# Substitutions in a nanobody against a Tle cognate immunity protein

The target was the Tle cognate immunity protein 4 C-terminal domain-containing protein from Alphaproteobacteria.

Target sequence: MSYWTKLIIDDVNLSLTHLEPFSFECLARDGAAPAAISVRFNDHCFTKALDPEQHSPEDLIRPSYAARTERRVFCRIRYELSFRLPDIIRTLGSKRIASTREGNLVRLELDNGETYAVFFTLRRKGRDHADLFVVSAYPLAPGKKPADTGDMKFDLALAKILRGEKAKFPPRR

Starting nanobody sequence: QVQLVESGGALVQPGGSLRLSCAASGFTVSSYVMRWYRQAPGKEREWVAGMVPGGGYTSYEDSVKGRFTISRDDARNTVYLQMNSLKPEDTAVYYCNVFLIRDYWGQGTQVTVSS

Predicted starting complex, target first:
Amino acid sequence: MSYWTKLIIDDVNLSLTHLEPFSFECLARDGAAPAAISVRFNDHCFTKALDPEQHSPEDLIRPSYAARTERRVFCRIRYELSFRLPDIIRTLGSKRIASTREGNLVRLELDNGETYAVFFTLRRKGRDHADLFVVSAYPLAPGKKPADTGDMKFDLALAKILRGEKAKFPPRR
Amino acid sequence: QVQLVESGGALVQPGGSLRLSCAASGFTVSSYVMRWYRQAPGKEREWVAGMVPGGGYTSYEDSVKGRFTISRDDARNTVYLQMNSLKPEDTAVYYCNVFLIRDYWGQGTQVTVSS
């Protein structure tokens, strides 16, 4: 059974295969063996909240079988950018991440000067296993950046989570 | 002016191989997500493969994984779909697609897999 329901936009079945759950391995800082990271994506990666001034109830979509009370519509801009997500997530081991009120953040600078902001949670699942949930991903206009409390390398954050610690980030100066 | 022109569709036997081409003009293929779709008679047009800008991350529909490969030649501004181990269920018109401010489609190229 497919994780996502069919997404039909203008009589085209748009794929969400790139956002199906997957796992990858990542070596935590000073770890003896790679940990498994199970990845899931929220539908906010390709939807936005319904705006009654721009949308009608007929525009609402429910892209997964999970129960949702939020009213969401398809967002083509987010969908187009979401094709970048699997590579961003699979290569997190070499990246710096930030802490924000909305969770962990990894950024990708886009050619047009916008920042693609990817928000995710990271939770210990087992001794060598973590869950990564991508909560949302969207572009930010130039000059609009989420407030954050510091950054660290992902492999250190993973090591802290696997030890049962919270990943406390150093303050920005 | 944006144009996409597919070519390379043919009649092939099961187990055979085929390479489709999508010659693009009016934009640079390496700057956008490039996609292949297919449409069998009486069915919805469905995604087959996609390729992101830059590093070239690729993704595929489950039924074609391991058999099909999307690629591009930036110098020729052309996208390809290498199709191996073809099956009768791969029979369809294949379309190249890009989204700029709207979806653009080629005219399609017919692939028929039959004994």
């Amino acid at each position: 059974m497919s994780y996502w329901t069919k997404l039909i936009i203008d009589d085209v079945n748009l794929s969400l295969t790139h956002l199906e759950p997957f796992s990858f391995e990542c070596l935590a800082r000073d770890g003896a063996a790679p940990a498994a990271i199970s990845v899931r994506f929220n539908d906010h990666c390709f939807t936005k909240a319904l705006d009654p001034e721009q949308h009608s109830p007929e525009d609402l979509i429910r892209p997964s079988y999970a129960a949702r009370t939020e009213r969401r519509v398809f967002c083509r801009i987010r969908y187009e950018l979401s094709f970048r997500l699997p590579d961003i997530i699979r290569t997190l081991g070499s990246k710096r991440i930030a802490s924000t009120r909305e969770g962990n953040l990894v950024r990708l600078e886009l050619d047009n000067g916008e920042t693609y902001a990817v928000f995710f949670t990271l939770r210990r699942k087992g001794r060598d296993h973590a869950d990564l949930f991508v909560v949302s991903a969207y572009p930010l206009a130039p000059g609009k950046k989420p407030a954050d409390t510091g950054d660290m390398k992902f492999d250190l954050a993973l090591a802290k989570i696997l030890r049962g610690e919270k990943a406390k980030f150093p303050p920005r100066r | 002016q944006v144009q996409l022109v597919e070519s390379g569709g043919a009649l092939v036997q099961p187990g055979g191989s085929l390479r489709l081409s999508c010659a693009a003009s009016g934009f640079t293929v390496s700057s956008y997500v490039m996609r292949w779709y297919r449409q069998a008679p009486g069915k919805e047009r469905e995604w087959v493969a996609g390729m992101v800008p830059g590093g070239g991350y690729t993704s595929y529909e489950d039924s074609v994984k391991g058999r099909f490969t999307i690629s591009r030649d930036d110098a020729r501004n052309t996208v390809y779909l290498q199709m191996n181990s073809l099956k009768p269920e791969d029979t369809a018109v294949y379309y190249c697609n890009v989204f700029l401010i709207r979806d653009y489609w080629g005219q399609g190229t017919q692939v028929t897999v039959s004994s």

All structures and binding effects here were computed, and it would take experiments to confirm them.

## Glutamate in place of Pro53

The first mutant put glutamate in place of Pro53, a residue in the binder's CDR2 loop that rested against the target's Arg84. Binding-wise, this variant was predicted to be impaired. You might have expected a salt bridge, but no reliable bound structure emerged, so the cause stayed open. The starting design remained the current lead.

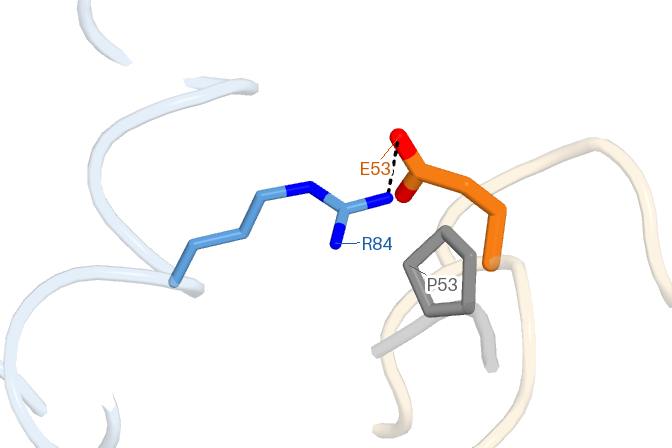
Glutamate in place of Pro53 near target Arg84, with the old side chain gray, the new one orange and the target blue. Dashes in these pictures mark polar contacts in a single prediction; only those that persist from model to model count as bonds in the text.

## Arginine in place of Ser59, isoleucine in place of Phe99

Two binder positions changed together here. Ser59 in CDR2, which only grazed the target's His18 and Phe83, became arginine. Phe99 in CDR3, which lay against the target's Arg76 and Glu80, became isoleucine. With both substitutions, the binder appeared in the prediction to bind less tightly. It could not be placed with confidence, and neither substitution could be blamed individually.

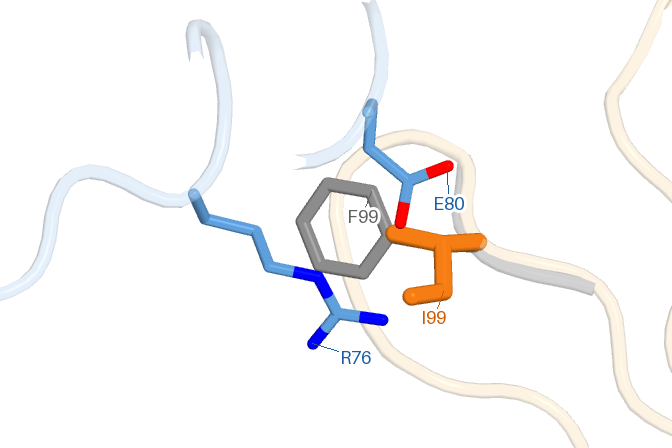
Isoleucine in place of Phe99, overlaid on the earlier design's pose, with target Arg76 and Glu80.

## Arginine in place of Asp103

The binder's Asp103, in CDR3, formed a salt bridge with the target's Arg76. Once arginine took its place, the modelled interaction was undermined. The new contacts were uncertain, but the likely reason was simple: an attraction between opposite charges had become a repulsion between two arginines.

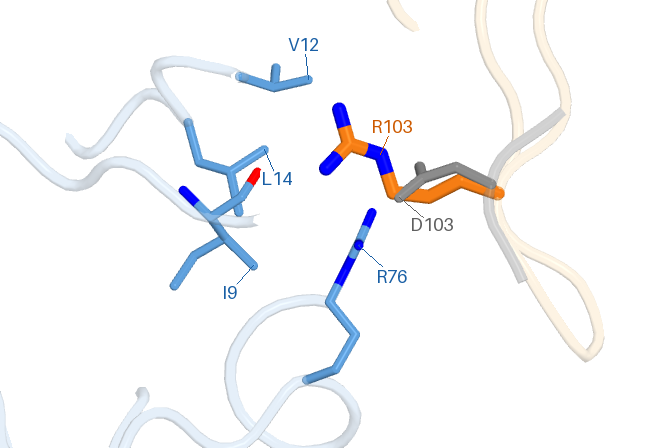
Arginine in place of Asp103, overlaid on the earlier design's pose, with target Ile9, Val12, Leu14 and Arg76.

## Leucine in place of Val33

Over in CDR1, the binder's Val33 leaned on the target's Phe83. The binder bearing leucine there was predicted to stick worse than the current lead. No dependable arrangement of the complex came out. Perhaps the longer hydrophobic side chain needed more room than this spot offered.

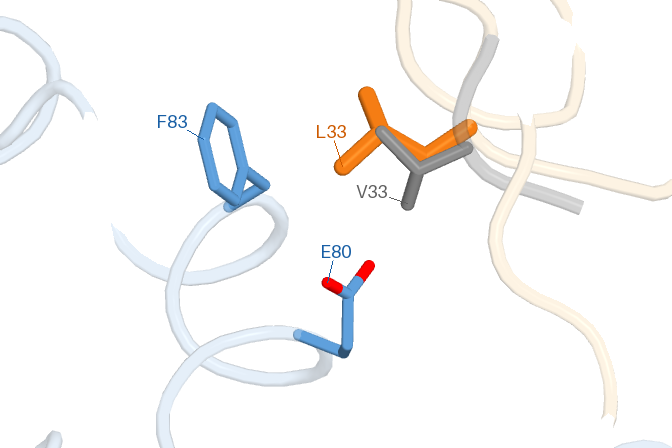
Leucine in place of Val33, with target Glu80 and Phe83.

## Asparagine in place of Val33

The same valine, with its contact to the target's Phe83, was next exchanged for asparagine. This variant showed far better predicted binding. Asn33 hydrogen-bonded to both the backbone and the side chain of the target's Glu80, a helix residue. A compact amide probably satisfied polar groups to which valine could offer nothing. This mutant became the current lead.

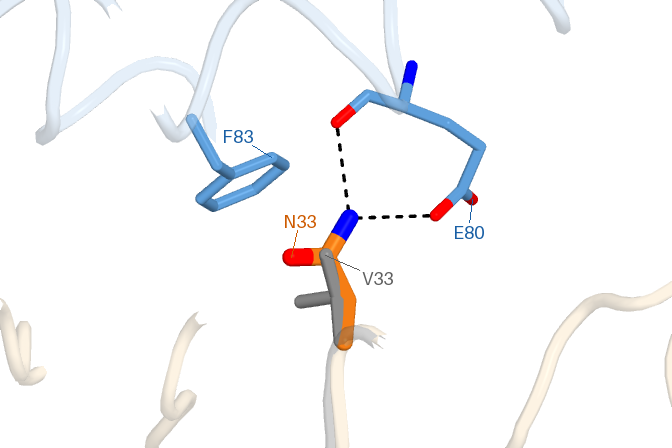
Asparagine in place of Val33, with target Glu80 and Phe83.

## Arginine in place of Tyr57

In the current lead, Tyr57 of CDR2 sat against the target's Pro86. Introduced at this position, arginine produced a loss in computed binding. It touched both Pro86 and Asp87 on the target and even formed a salt bridge with Asp87, while the binder's Asn33 picked up a contact with target Phe83. But the arginine also came close to the target's Arg90, and that repulsion may have offset the benefit of the new ion pair.

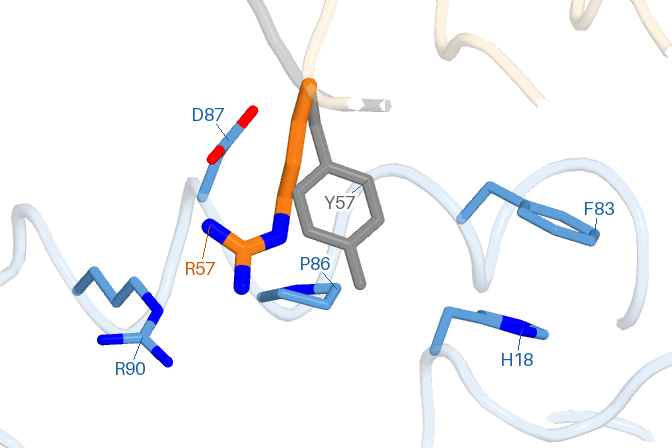
Arginine in place of Tyr57, with target His18, Phe83, Pro86, Asp87 and Arg90.

## Phenylalanine in place of Asn33, tryptophan in place of Val52

This mutant put phenylalanine in place of Asn33, the hydrogen-bond partner of target Glu80, and tryptophan in place of Val52, a CDR2 residue touching target Phe83. Binding-wise, it was predicted to be severely impaired. There was no trustworthy complex to inspect. Lost hydrogen bonds and crowding by the large rings were both plausible, though the two substitutions could not be separated.

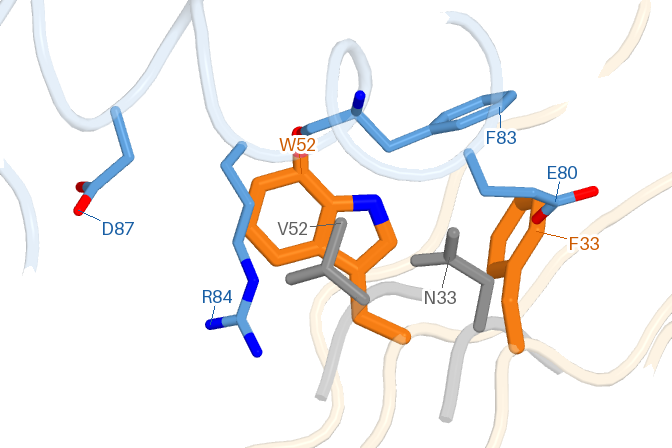
Tryptophan in place of Val52 and phenylalanine in place of Asn33, with target Glu80, Phe83, Arg84 and Asp87.

## Leucine in place of Asp103

That brought us back to the binder's Asp103 and its salt bridge to target Arg76. With leucine there, the binder appeared to bind far less tightly in the prediction, and its position on the target was unresolved. Leucine resembles aspartate in shape but carries no charge, which suggested that losing the carboxylate was costly even without added repulsion.

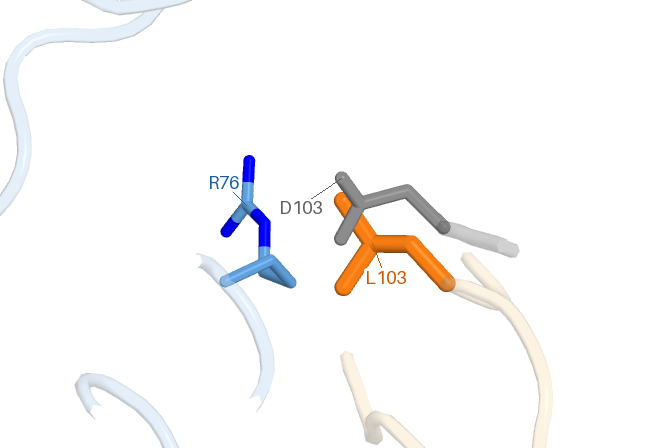
Leucine in place of Asp103, with target Arg76.

## Histidine in place of Arg35

The binder's Arg35, in CDR1, had mixed company on the target: a salt bridge with Glu80, a contact with Phe83, and the like charge of Arg76 nearby. Once histidine replaced it, the predicted interaction was strengthened.

His35 hydrogen-bonded to Glu80 and still lay against Phe83, although the binder's Trp47 lost its contact with target Thr17. Histidine is mostly neutral, so it probably kept the useful partners while easing repulsion from Arg76. The current lead now carried Asn33 and His35.

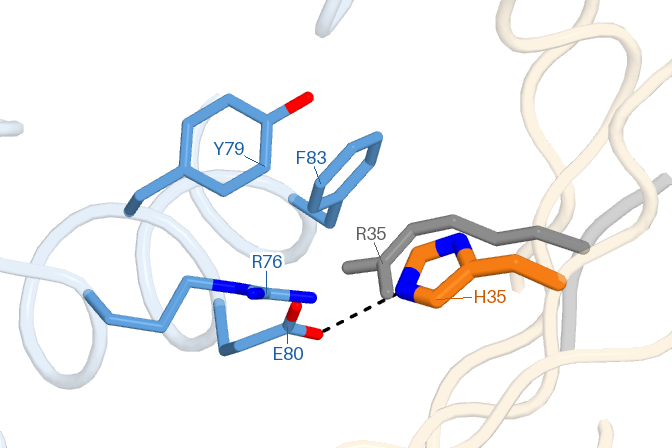
Histidine in place of Arg35, with target Arg76, Tyr79, Glu80 and Phe83.

## Phenylalanine in place of Ile101

Ile101, in the binder's CDR3, made no consistent contact with the target. The binder bearing phenylalanine there was expected to stick about as well as the current lead. The ring found no lasting partner either, which presumably explained why it mattered so little. The substitution was not kept.

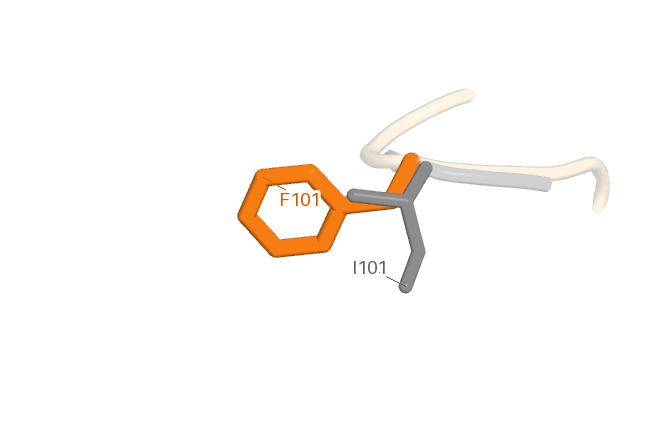
Phenylalanine in place of Ile101, with no target residue close enough to draw.

## Methionine in place of Phe99, histidine in place of Asp103

Two CDR3 substitutions came together: methionine for Phe99, which covered target Arg76 and Glu80, and histidine for Asp103, the ionic partner of Arg76. This variant showed much poorer computed binding. Met99 touched the same two residues, while His103 made a hydrogen bond to Arg76 where the salt bridge had been. Losing that charge fitted the earlier results at position 103, but losing the phenyl ring could also have contributed.

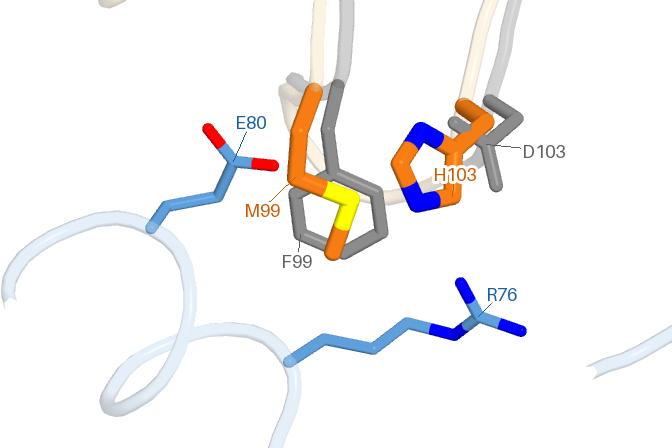
Methionine in place of Phe99 and histidine in place of Asp103, with target Arg76 and Glu80.

## Glycine in place of Asn97

The binder's Asn97, also in CDR3, merely brushed the target's Arg76. Introduced into the current lead, glycine produced essentially no net change in predicted binding. Gly97 had no persistent target contact, so the original light touch had probably been worth little. The current lead kept its asparagine.

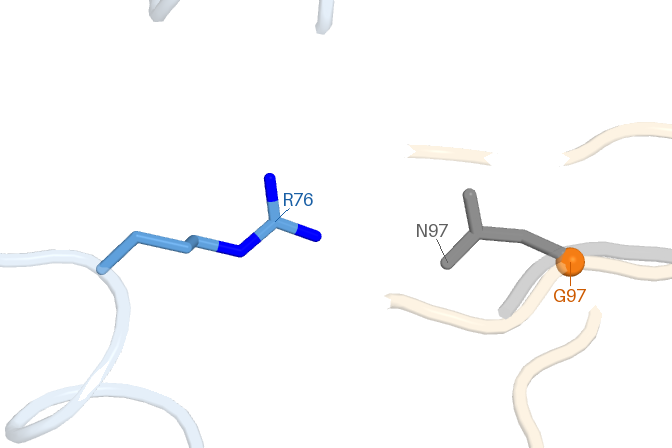
Glycine in place of Asn97, with target Arg76.

## Threonine in place of Asn33, methionine in place of Phe99

Here threonine replaced Asn33, which hydrogen-bonded to target Glu80, and methionine replaced Phe99, which rested on target Arg76 and Glu80. Binding-wise, the variant was heavily impaired in the prediction. Met99 retained both neighbours, but Thr33 settled against target Phe83 without the bonds to Glu80. Being small and polar was apparently not enough to reproduce asparagine's contacts, although the loss could not be pinned on either substitution alone.

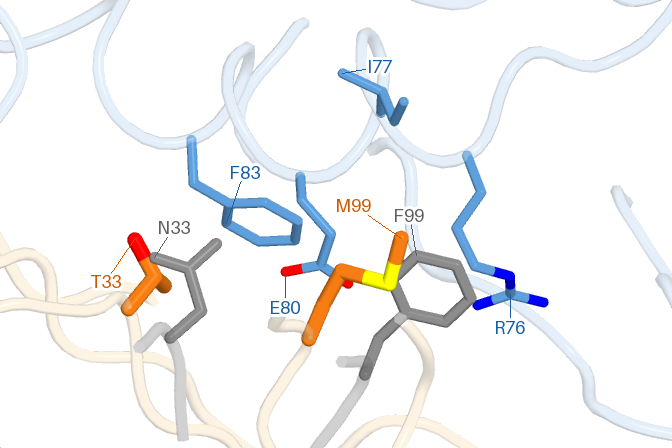
Methionine in place of Phe99 and threonine in place of Asn33, with target Arg76, Ile77, Glu80 and Phe83.

## Tyrosine in place of Asn33

Asn33, with its hydrogen bonds to target Glu80, was then changed by itself. With tyrosine there, the modelled binder appeared to hold the target far less tightly. No convincing bound geometry emerged. Tyrosine can donate a hydrogen bond, but from the far end of a bulky ring, so it likely had both too much reach and too much volume.

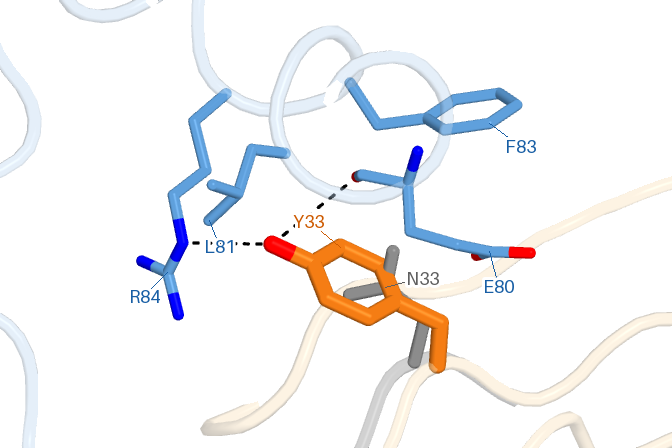
Tyrosine in place of Asn33, with target Glu80, Leu81, Phe83 and Arg84.

## Arginine in place of Tyr57, alongside His35

Arginine in place of Tyr57 came up again, now in a binder that carried His35 and whose tyrosine lay against target Asp87. Once the substitution was made, the predicted interaction was preserved roughly as in the current lead.

Arg57 touched Asp87, this time without a salt bridge, and again approached the target's Arg90. Arginine had helped in neither background, perhaps because this patch presents both charges side by side. Tyrosine stayed.

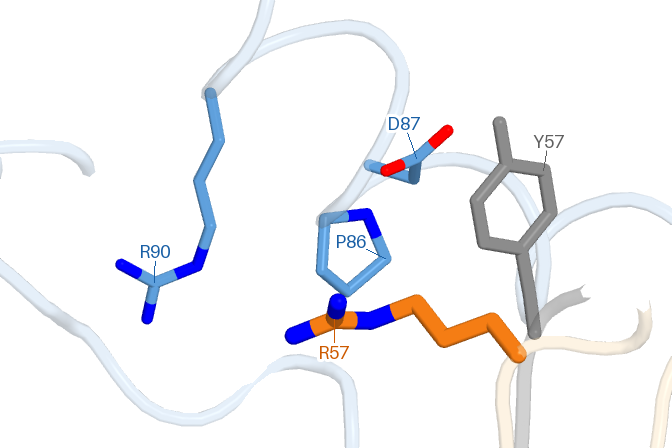
Arginine in place of Tyr57, with target Pro86, Asp87 and Arg90.

## Glutamine in place of Phe99

This mutant changed only Phe99, the binder's ring over target Arg76 and Glu80. The binder bearing glutamine there was predicted to stick far worse than the current lead. Gln99 kept both contacts and added a hydrogen bond to Arg76, so the contacts alone did not explain the result.

A broad aromatic face may suit this surface, possibly through a cation–π interaction with the arginine. That reading also fitted the isoleucine and methionine mutants, though each had carried a second substitution.

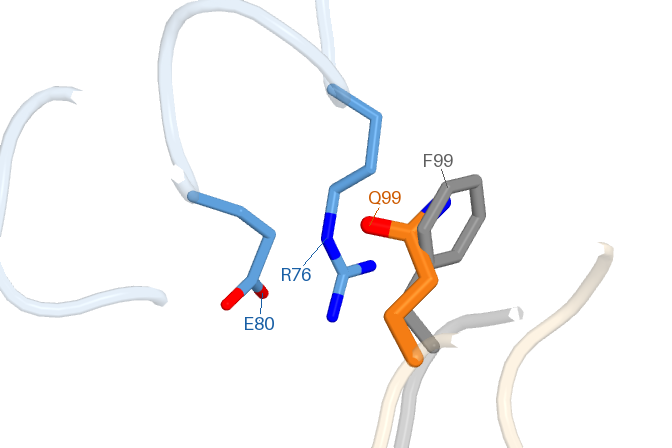
Glutamine in place of Phe99, with target Arg76 and Glu80.

## Glycine in place of Pro53, phenylalanine in place of Tyr57

In CDR2, glycine replaced Pro53, which touched target Arg84, and phenylalanine replaced Tyr57, which touched target Asp87. Introduced into the current lead, the pair produced a gain in predicted binding.

The backbone of Gly53 hydrogen-bonded to Arg84, and Phe57 lay across the target's Pro86 and Asp87. Glycine may have let the loop adjust, and dropping the hydroxyl may have helped the ring settle, but the credit could not be divided. Both substitutions were kept.

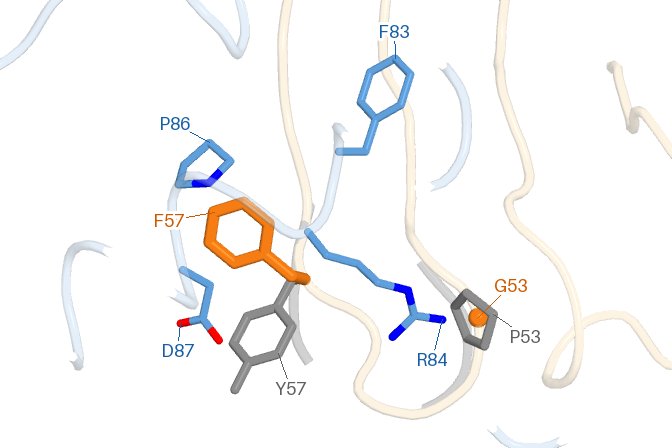
Phenylalanine in place of Tyr57 and glycine in place of Pro53, with target Phe83, Arg84, Pro86 and Asp87.

## Asn33, His35, Gly53 and Phe57 together

That mutant was the best design overall, with far better predicted binding than the starting nanobody and a confidently modelled interface. It carried asparagine in place of Val33, histidine in place of Arg35, glycine in place of Pro53 and phenylalanine in place of Tyr57.

Final sequence: QVQLVESGGALVQPGGSLRLSCAASGFTVSSYNMHWYRQAPGKEREWVAGMVGGGGFTSYEDSVKGRFTISRDDARNTVYLQMNSLKPEDTAVYYCNVFLIRDYWGQGTQVTVSS

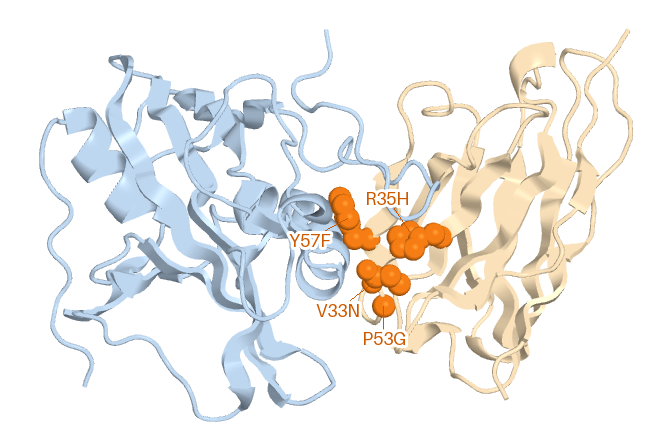
The whole final complex, with the target pale blue, the binder pale orange and the side chains that differ from the start as orange spheres.

So what did this target want from a binder? The predictions favored CDR residues matched to its helical surface from Arg76 to Asp87. Target Glu80 was best served by hydrogen bonds from a compact amide at binder position 33 and a histidine at 35. Target Arg76 called for a negative charge at 103 and an aromatic ring at 99. The binder's His35, Trp47, Val52 and Ser59 gathered around target Phe83, while Gly53 and Phe57 were favored as a pair against target Arg84, Pro86 and Asp87.

The binder's framework met the target's loops, though none of these positions was varied. Its Tyr37 and Trp105 covered target Val12, Glu44 paired with target Lys6, the backbones of Arg45 and Trp47 hydrogen-bonded to that of target Asn13, and Glu61 hydrogen-bonded to target Ser15 and Thr17.

On the binder, the predictions argued against bulk at 33, glutamate at 53, arginine at 35 or 103, and giving up either the ring at 99 or the carboxylate at 103. Arginine at 57 brought no benefit, nor did the substitutions tried at 97 and 101. Above all, they favored side chains that suited their whole neighbourhood in size and charge, since an extra hydrogen bond or salt bridge did not by itself ensure better computed binding.